The target is an Fe2OG dioxygenase domain-containing protein from Pseudomonadota.

Target sequence: MIREGIRGDLTQWLEPGESEACDEYLGVMDSLRQALNASLFLGLEDFECHFALYPPGAYYQKHVDRFRDDDARTVSAVLYLNDAWLPEHGGALRLHLPQRQVDIQPTGGSLVVFMSAGTEHEVLPASRDRLSLTGWFRRRNESLLQLS

Starting nanobody, numbered sequentially along the chain: QVQLVESGGGSVQAGGSLRLSCAASGSTSSIYIMGWFRQAPGKEREGVAALHTDDGSTYYADSVKGRFTVSLDNAKNTVYLQMNSLKPEDTALYYCAAFEPSELLFALSDEYTYWGQGTQVTVSA

Structure prediction before any mutation:
């Protein structure tokens, strides 16, 4: 079952060699991938990410990051790039947890990491441009498909 | 609440084998990964092997690949670690652990959610 959310962002995928800053970020994420595999045995094989720009009023409705046809996404990682973010600007990442809801402000320099399959979330509209690097650690899922 | 009880530790000479067991009880349906960790005196705890419950994938530390095998008996909710060709450097306190995915920002915790009490494995030269 594919569930495509409504997303109002503009995206630009990162490729190695595009800039020193991008290469540095990709290197840090590769180190994180290795640490997650060593500590949690998550089986992560690569990382992909893109810039995401939400203009004022744009949003992303409630969703999970791992869709059935892209079940390789295992850990979601979002780096926020906004300066001087204030609560009145809106734009929270809203996480829908089993017994509570948590809003995370997209404050520059913050890195949010969560399991792609189990964490329902949305991006609320903001009154200003909202910039992030959004990415996913993926595993190669060569195991049997679920029966049913 | 999940409780984990290890068994099967002991002393063995180098080259020998041991099989560790970890029986899981309680609310186990949300467990994503069952894993084995070890800690030698004066060293940091390190991962040994793990099994993903959704697809049966297994993962091993480089130091144990080809010698250790992790497996799961779903009927008994029991994970096993078969340890062959044991070496003195495998001497450690071995822990069973279970990972229940967090939906919170801090899912990067380097700790599994539930831990057993540990079982000692001693390998003599």
């Amino acid at each position: 079952m594919i569930r495509e959310g409504i997303r109002g962002d503009l995206t630009q995928w990162l490729e190695p060699g595009e800039s020193e800053a991008c290469d540095e970020y990709l290197g840090v994420m590769d180190s994180l991938r290795q640490a997650l595999n060593a500590s949690l045995f998550l089986g992560l094989e690569d990382f992909e990410c893109h810039f995401a720009l939400y203009p004022p009023g744009a949003y992303y409705q409630k969703h999970v990051d791992r869709f059935r046809d892209d079940d390789a996404r295992t850990v979601s990682a979002v780096l926020y790039l906004n300066d001087a973010w204030l609560p009145e600007h809106g734009g929270a990442l809203r996480l829908h947890l089993p017994q509570r809801q948590v809003d995370i402000q997209p404050t520059g320099g913050s890195l949010v990491v969560f399991m792609s399959a189990g964490t329902e979330h949305e991006v609320l509209p903001a009154s200003r441009d909202r910039l992030s690097l959004t990415g996913w650690f993926r595993r190669r899922n060569e195991s049997l498909l679920q029966l049913s | 609440q999940v409780q984990l009880v290890e068994s099967g530790g002991g002393s063995v000479q180098a080259g020998g084998s041991l099989r560790l067991s970890c029986a899981a009880s309680g609310s186990t349906s949300s467990i994503y990964i069952m894993g084995w960790f070890r800690q030698a005196p004066g060293k940091e705890r390190e991962g040994v092997a793990a099994l993903h419950t959704d697809d049966g994938s297994t993962y091993y530390a480089d130091s144990v690949k080809g010698r250790f095998t992790v497996s799961l008996d779903n009927a008994k909710n029991t994970v096993y670690l078969q340890m062959n060709s044991l070496k003195p450097e495998d001497t450690a306190l071995y822990y069973c652990a279970a990972f229940e995915p967090s939906e919170l920002l801090f899912a990067l915790s380097d700790e599994y959610t539930y831990w057993g009490q540990g079982t000692q494995v001693t390998v003599s030269a």

Every structure and binding outcome here comes from prediction, and none from experiment.

## Mutant 1

Q: In the binder's CDR3, Pro101 rests on target Met115, Phe106 grazes target Val113, and Glu100 has no lasting contact. What does E100L/P101A/F106D do?

A: It is predicted to improve binding and becomes the reference, the design to beat. Leu100 brushes Met115, while Asp106 makes no stable contact. Binder Ala101 and Glu103 form backbone hydrogen bonds with target Gly118 and Met115 respectively, and binder Leu105 packs against Leu36 and Met115. Losing the rigid proline may let the loop pair with the target's backbone, though no single substitution can take the credit.

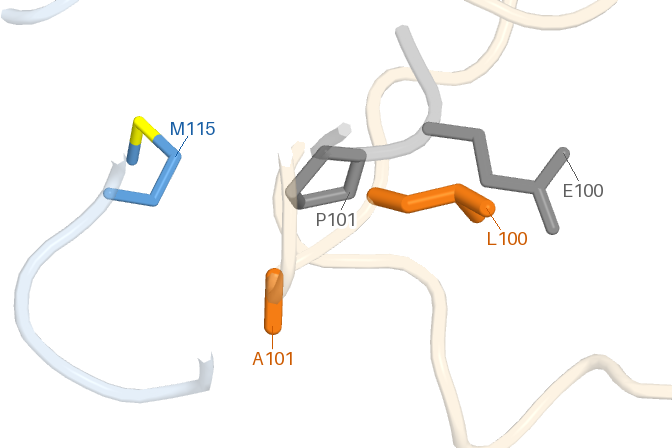
P101A and E100L beside target Met115, with old side chains gray, new ones orange and target residues blue. Throughout, dashed lines are the polar contacts of just the one model drawn; only those that persist from model to model count as bonds in the text.

## Mutant 2

Q: Binder Ser57, in CDR2, lightly touches target Arg139. How does S57K fare?

A: Predicted binding is essentially unchanged, and Ser57 stays. The lysine only grazes target Arg140, and a positive side chain probably has little to gain beside these arginines.

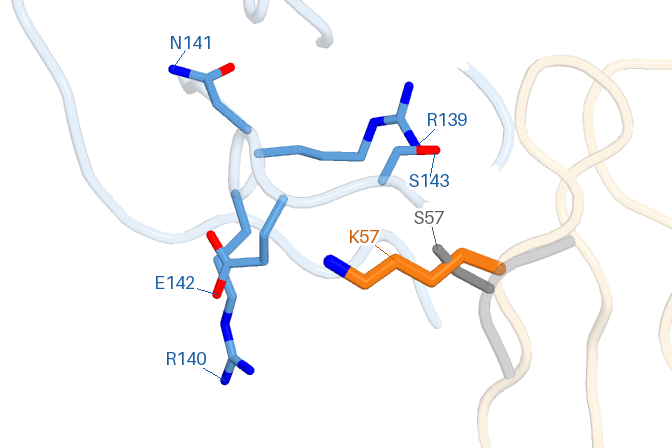
S57K near target Arg139, Arg140 and Glu142.

## Mutant 3

Q: Binder Leu105, in CDR3, lies against target Leu36, Val75, Val113 and Met115, and its backbone hydrogen-bonds to that of Val113. What follows from L105F?

A: Predicted affinity falls sharply, so leucine is kept. The pose shifts, moving Phe105 onto target Leu95, Val102, Ile104 and Val112. The backbone bonds to Val113 and Gly118 disappear, as does binder Tyr32's contact with Thr74. Binder Ala101 and Leu104 now reach Met115, but apparently cannot compensate. In this loop, the ring may be harder to seat than leucine.

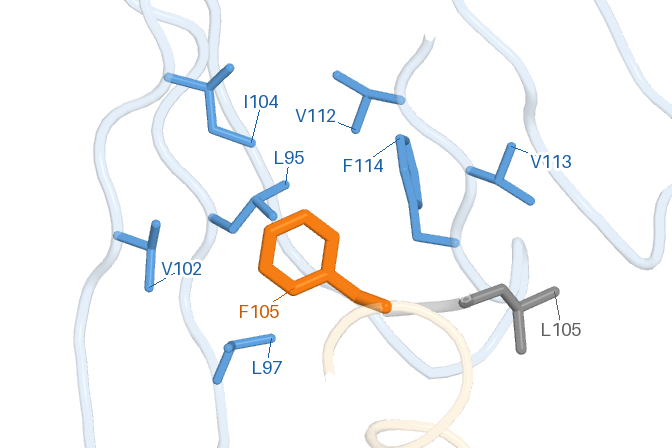
L105F with target Leu95, Val102, Ile104, Val112 and Val113.

## Mutant 4

Q: Binder Phe99, in CDR3, packs against target Leu40 and Met115. What is the effect of F99L?

A: This mutant scores far above the reference and replaces it. Leu99 retains only Met115. Binder Tyr32 gains target Ala117, while binder Leu105 leaves Leu36. The contacts hardly explain so large a gain, but a smaller hydrophobic residue may let the neighbouring loops settle better.

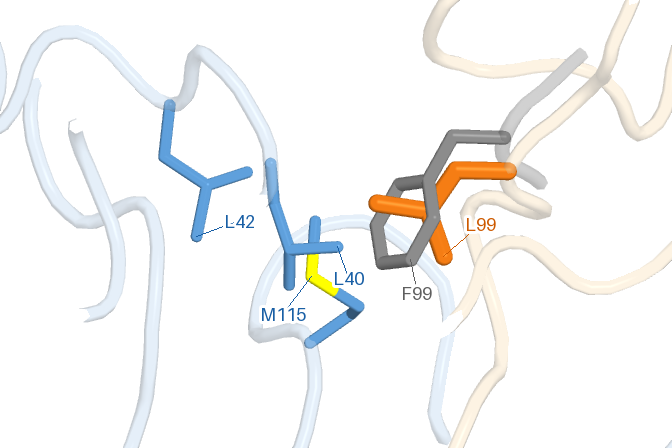
F99L beside target Leu40, Leu42 and Met115.

## Mutant 5

Q: In CDR3, binder Leu100 skims target Pro98 and Met115, Ala101 bonds to the backbone of Gly118, and Asp110 skims Leu36, Ser39 and Leu40. Where does L100E/A101P/D110N lead?

A: It is predicted to impair binding severely and is dropped. The binder can no longer be placed reliably, so there are no new contacts to read. Proline lacks an amide hydrogen and restricts the backbone, which could disturb the pairing with Gly118, but the other substitutions may also contribute.

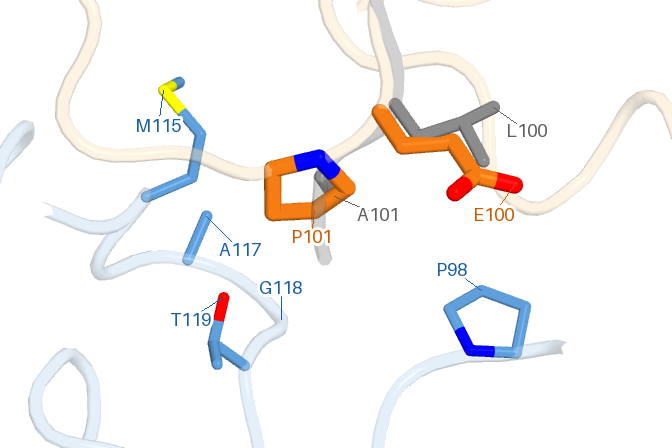
A101P and L100E, laid onto the reference's pose, near target Pro98, Met115 and Gly118.

## Mutant 6

Q: Binder Ala101 bonds to target Gly118, Glu103 hydrogen-bonds through its backbone to Met115 and Thr119, and Ala107 has no stable contact. How does A101K/E103Q/A107P in CDR3 compare?

A: It is far inferior by the score, and the reference stands. No dependable pose emerges. Lysine might crowd the backbone pairing, or proline might distort the loop, and these effects cannot be separated.

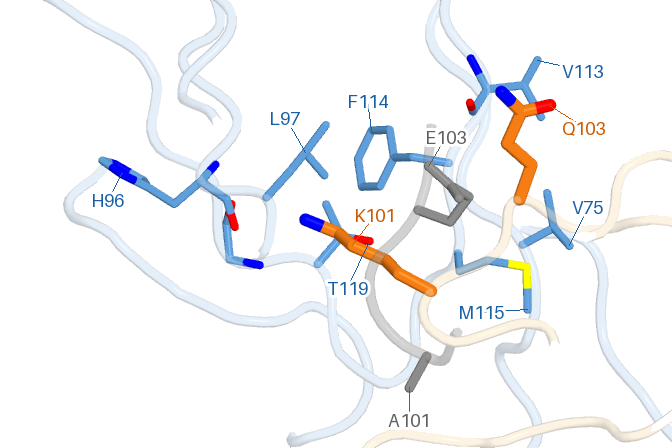
A101K and E103Q, overlaid on the reference's pose, with target Leu97, Met115 and Thr119.

## Mutant 7

Q: Binder Tyr32, in CDR1, contacts target Thr74, Met115 and Ala117 and hydrogen-bonds to Arg139. In CDR3, Tyr112 packs on target Leu40 and bonds to its backbone, while Asp110 grazes the same helix. What about Y32M/D110Y/Y112I?

A: Predicted affinity falls steeply, and none of these is kept. The binder's position becomes uncertain. Isoleucine cannot supply Tyr112's hydroxyl, which is one plausible cause, though the changes at 32 and 110 could matter too.

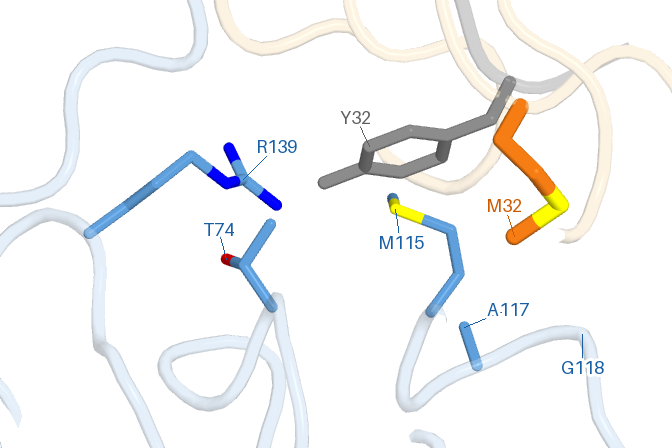
Y32M among target Thr74, Met115, Ala117 and Arg139.

## Mutant 8

Q: Binder Asp110 makes only glancing contact with target Leu36, Ser39 and Leu40. What happens with D110L?

A: The substitution is predicted to strengthen binding, and this mutant becomes the reference. Leu110 packs against all of these and against Ala35. Binder Ile33 also gains target Leu42, while binder Leu105 loses Val75. This face of the helix is mostly nonpolar, so leucine likely suits it better than a charge that is costly to bury.

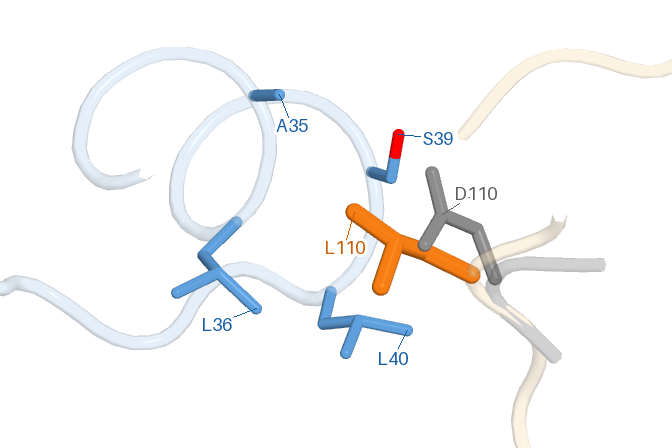
D110L against target Ala35, Leu36, Ser39 and Leu40.

## Mutant 9

Q: Binder Ala101, Glu103 and Leu105 pair with the backbones of target Gly118, Met115 and Val113 respectively, and Leu105 also packs against Leu40, Val113 and Met115. How does A101M/E103L/L105F do?

A: It scores below the reference and is set aside. The backbone bonds all survive, Phe105 adds target Phe114, and binder Leu104 gains Leu97, while binder Leu110 loses Ser39. These contacts do not readily explain the decline. Phe105 is a suspect after mutant 3, although here it holds its place and is not the only change.

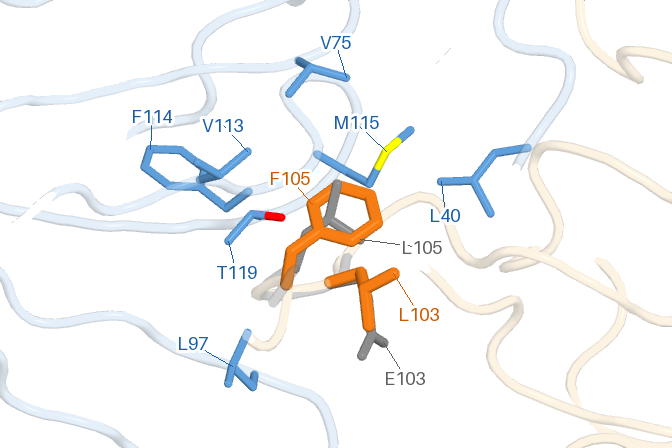
L105F and E103L with target Leu40, Val113, Phe114 and Met115.

## Mutant 10

Q: Binder Tyr32 now hydrogen-bonds to target Arg66 and packs against Thr74, Met115 and Ala117. What comes of Y32L?

A: The score is about level, and Tyr32 remains. Leu32 keeps only Ala117, and binder Ile33 loses target Leu42. Evidently the tyrosine's contacts count for less than their spread suggests.

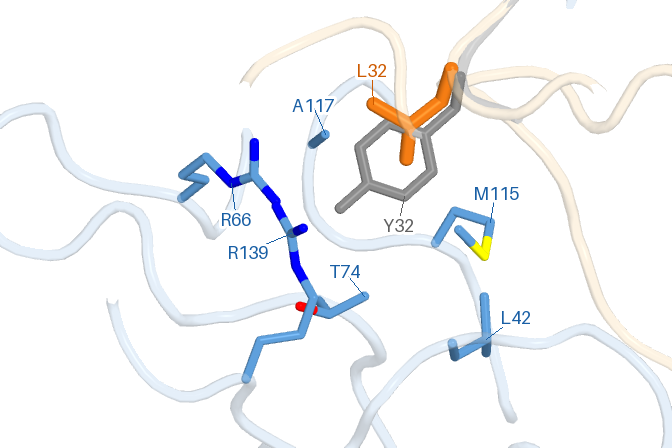
Y32L near target Arg66, Thr74, Met115 and Ala117.

## Mutant 11

Q: Binder Leu99 touches target Met115, Ala101 bonds to Gly118, and Leu110 covers the helix from Ala35 to Leu40. What does L99F/A101P/L110D do?

A: It is predicted to weaken binding greatly and is discarded. No trustworthy pose is found. The mutant reverses F99L and D110L, each favorable alone, and restores the proline, so several losses probably combine.

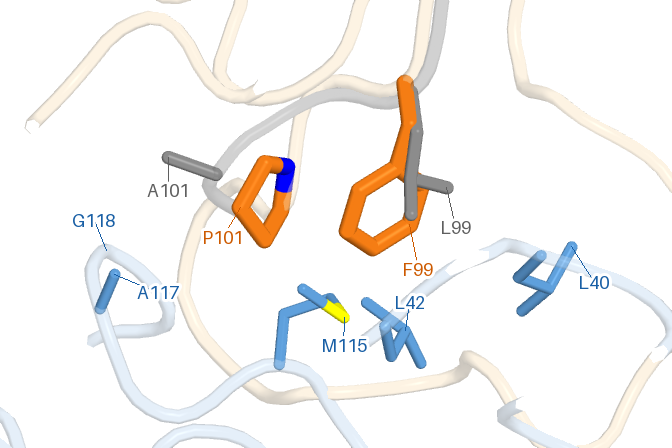
A101P and L99F, laid onto the reference's pose, beside target Leu40, Met115 and Gly118.

## Mutant 12

Q: Binder Ile33, in CDR1, touches target Leu42. In CDR3, Leu104 rests on target Leu95 and Ile104, and Leu110 on Ala35, Leu36, Ser39 and Leu40. How does I33L/L104V/L110H fare?

A: Predicted affinity falls, leaving the reference in place. Leu33 keeps Leu42, Val104 trades its partners for Leu97, and His110 loses Ser39, while binder Leu105 regains Val75. Valine's shorter reach or histidine's polarity may fit these hydrophobic surfaces less well, but neither is tested alone.

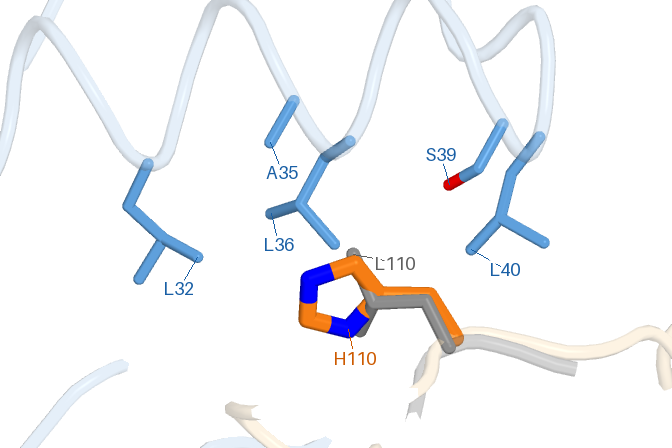
L110H beside target Ala35, Leu36, Ser39 and Leu40.

## Mutant 13

Q: Binder Ser102, in CDR3, sits against target Pro98 and Gly118. What is the result of S102G?

A: The mutant scores far below the reference and has no reliable pose, so serine stays. Glycine removes the side chain and adds flexibility between residues that pair with the target's backbone. It may therefore make the bound loop shape harder to hold.

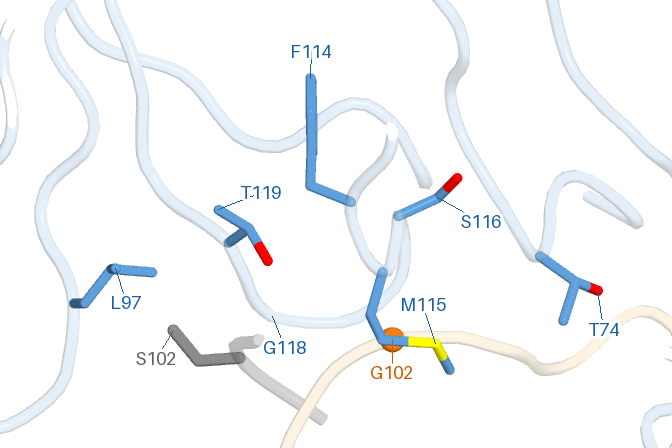
S102G, overlaid on the reference's pose, near target Met115, Gly118 and Thr119.

## Mutant 14

Q: Binder Tyr59, in CDR2, lies on target Phe41 and Gly43. What follows from Y59S?

A: Predicted affinity holds roughly steady, and the reference is retained. Ser59 still touches Phe41 but not Gly43, and binder Leu105 loses Leu40. The aromatic ring seems to add little here.

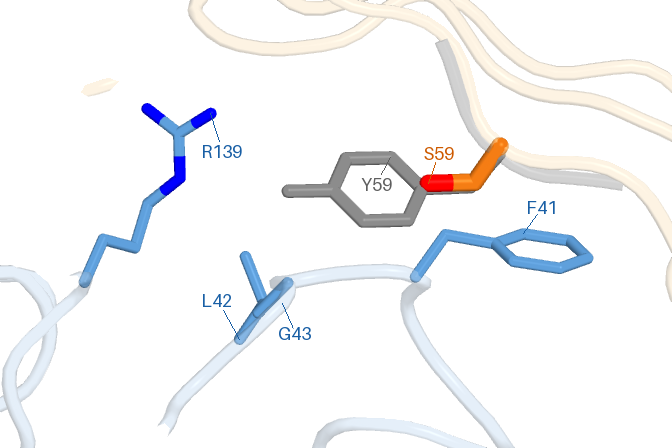
Y59S next to target Phe41, Leu42 and Gly43.

## Mutant 15

Q: Binder Glu103 packs against target Met115 and hydrogen-bonds through its backbone to Met115 and Thr119. What does E103S do?

A: It scores about the same and is not adopted. Ser103 preserves all these contacts, and binder Leu104 gains target Leu97. The position probably works mainly through its backbone, with no need for the charge.

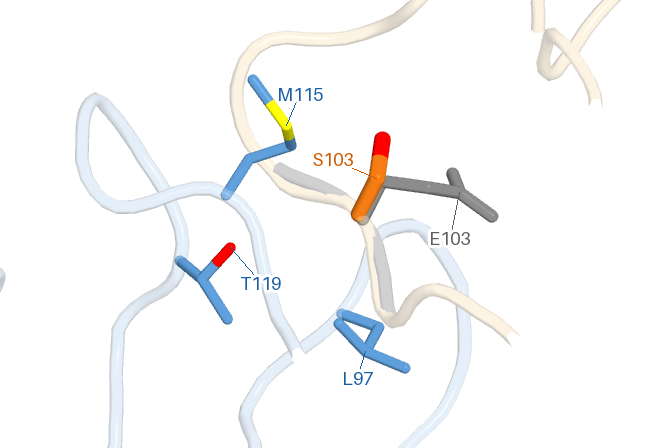
E103S with target Leu97, Met115 and Thr119.

## What the target wants

The best design overall is mutant 8, carrying F99L/E100L/P101A/F106D/D110L. It scores far above the start and has a confidently predicted interface.

Final sequence: QVQLVESGGGSVQAGGSLRLSCAASGSTSSIYIMGWFRQAPGKEREGVAALHTDDGSTYYADSVKGRFTVSLDNAKNTVYLQMNSLKPEDTALYYCAALLASELLDALSLEYTYWGQGTQVTVSA

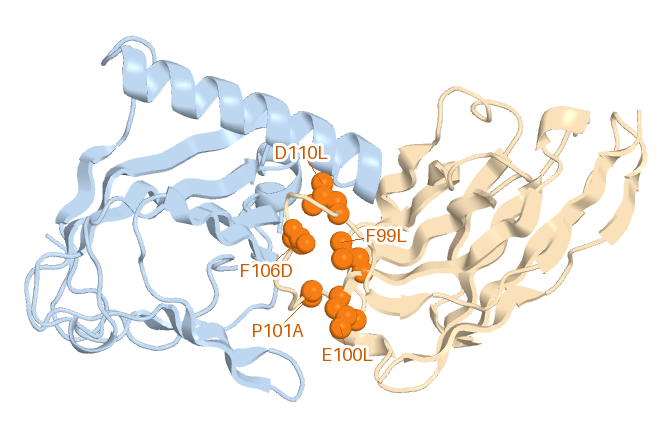
The final complex, with the target pale blue, the binder pale orange and side chains that differ from the start as orange spheres.

The predictions favor a CDR3 whose backbone, at binder positions 101, 103 and 105, pairs with target Gly118, Met115 and Val113. The best loop has alanine at 101 and serine at 102, and accepts glutamate or serine at 103. Around it, leucine is favored at 99 against Met115, at 105 against Leu40, Val113 and Met115, and at 110 on the helix from Ala35 to Leu40.

Binder Leu104 on target Leu95 and Ile104, and Tyr112 on Leu40, also look worth keeping, though neither is changed alone. In CDR2, His52 bonds to target Phe41 and Arg139, Asp54 and Asp55 form salt bridges with Arg139, and Asp54 also pairs with Arg66, but these residues are never varied. Binder positions 32, 57 and 59 each tolerate the replacement tried alone.

The predictions disfavor phenylalanine at 99 or 105, glycine at 102 and aspartate at 110. Proline at 101 also looks risky, although it is only ever changed alongside other residues.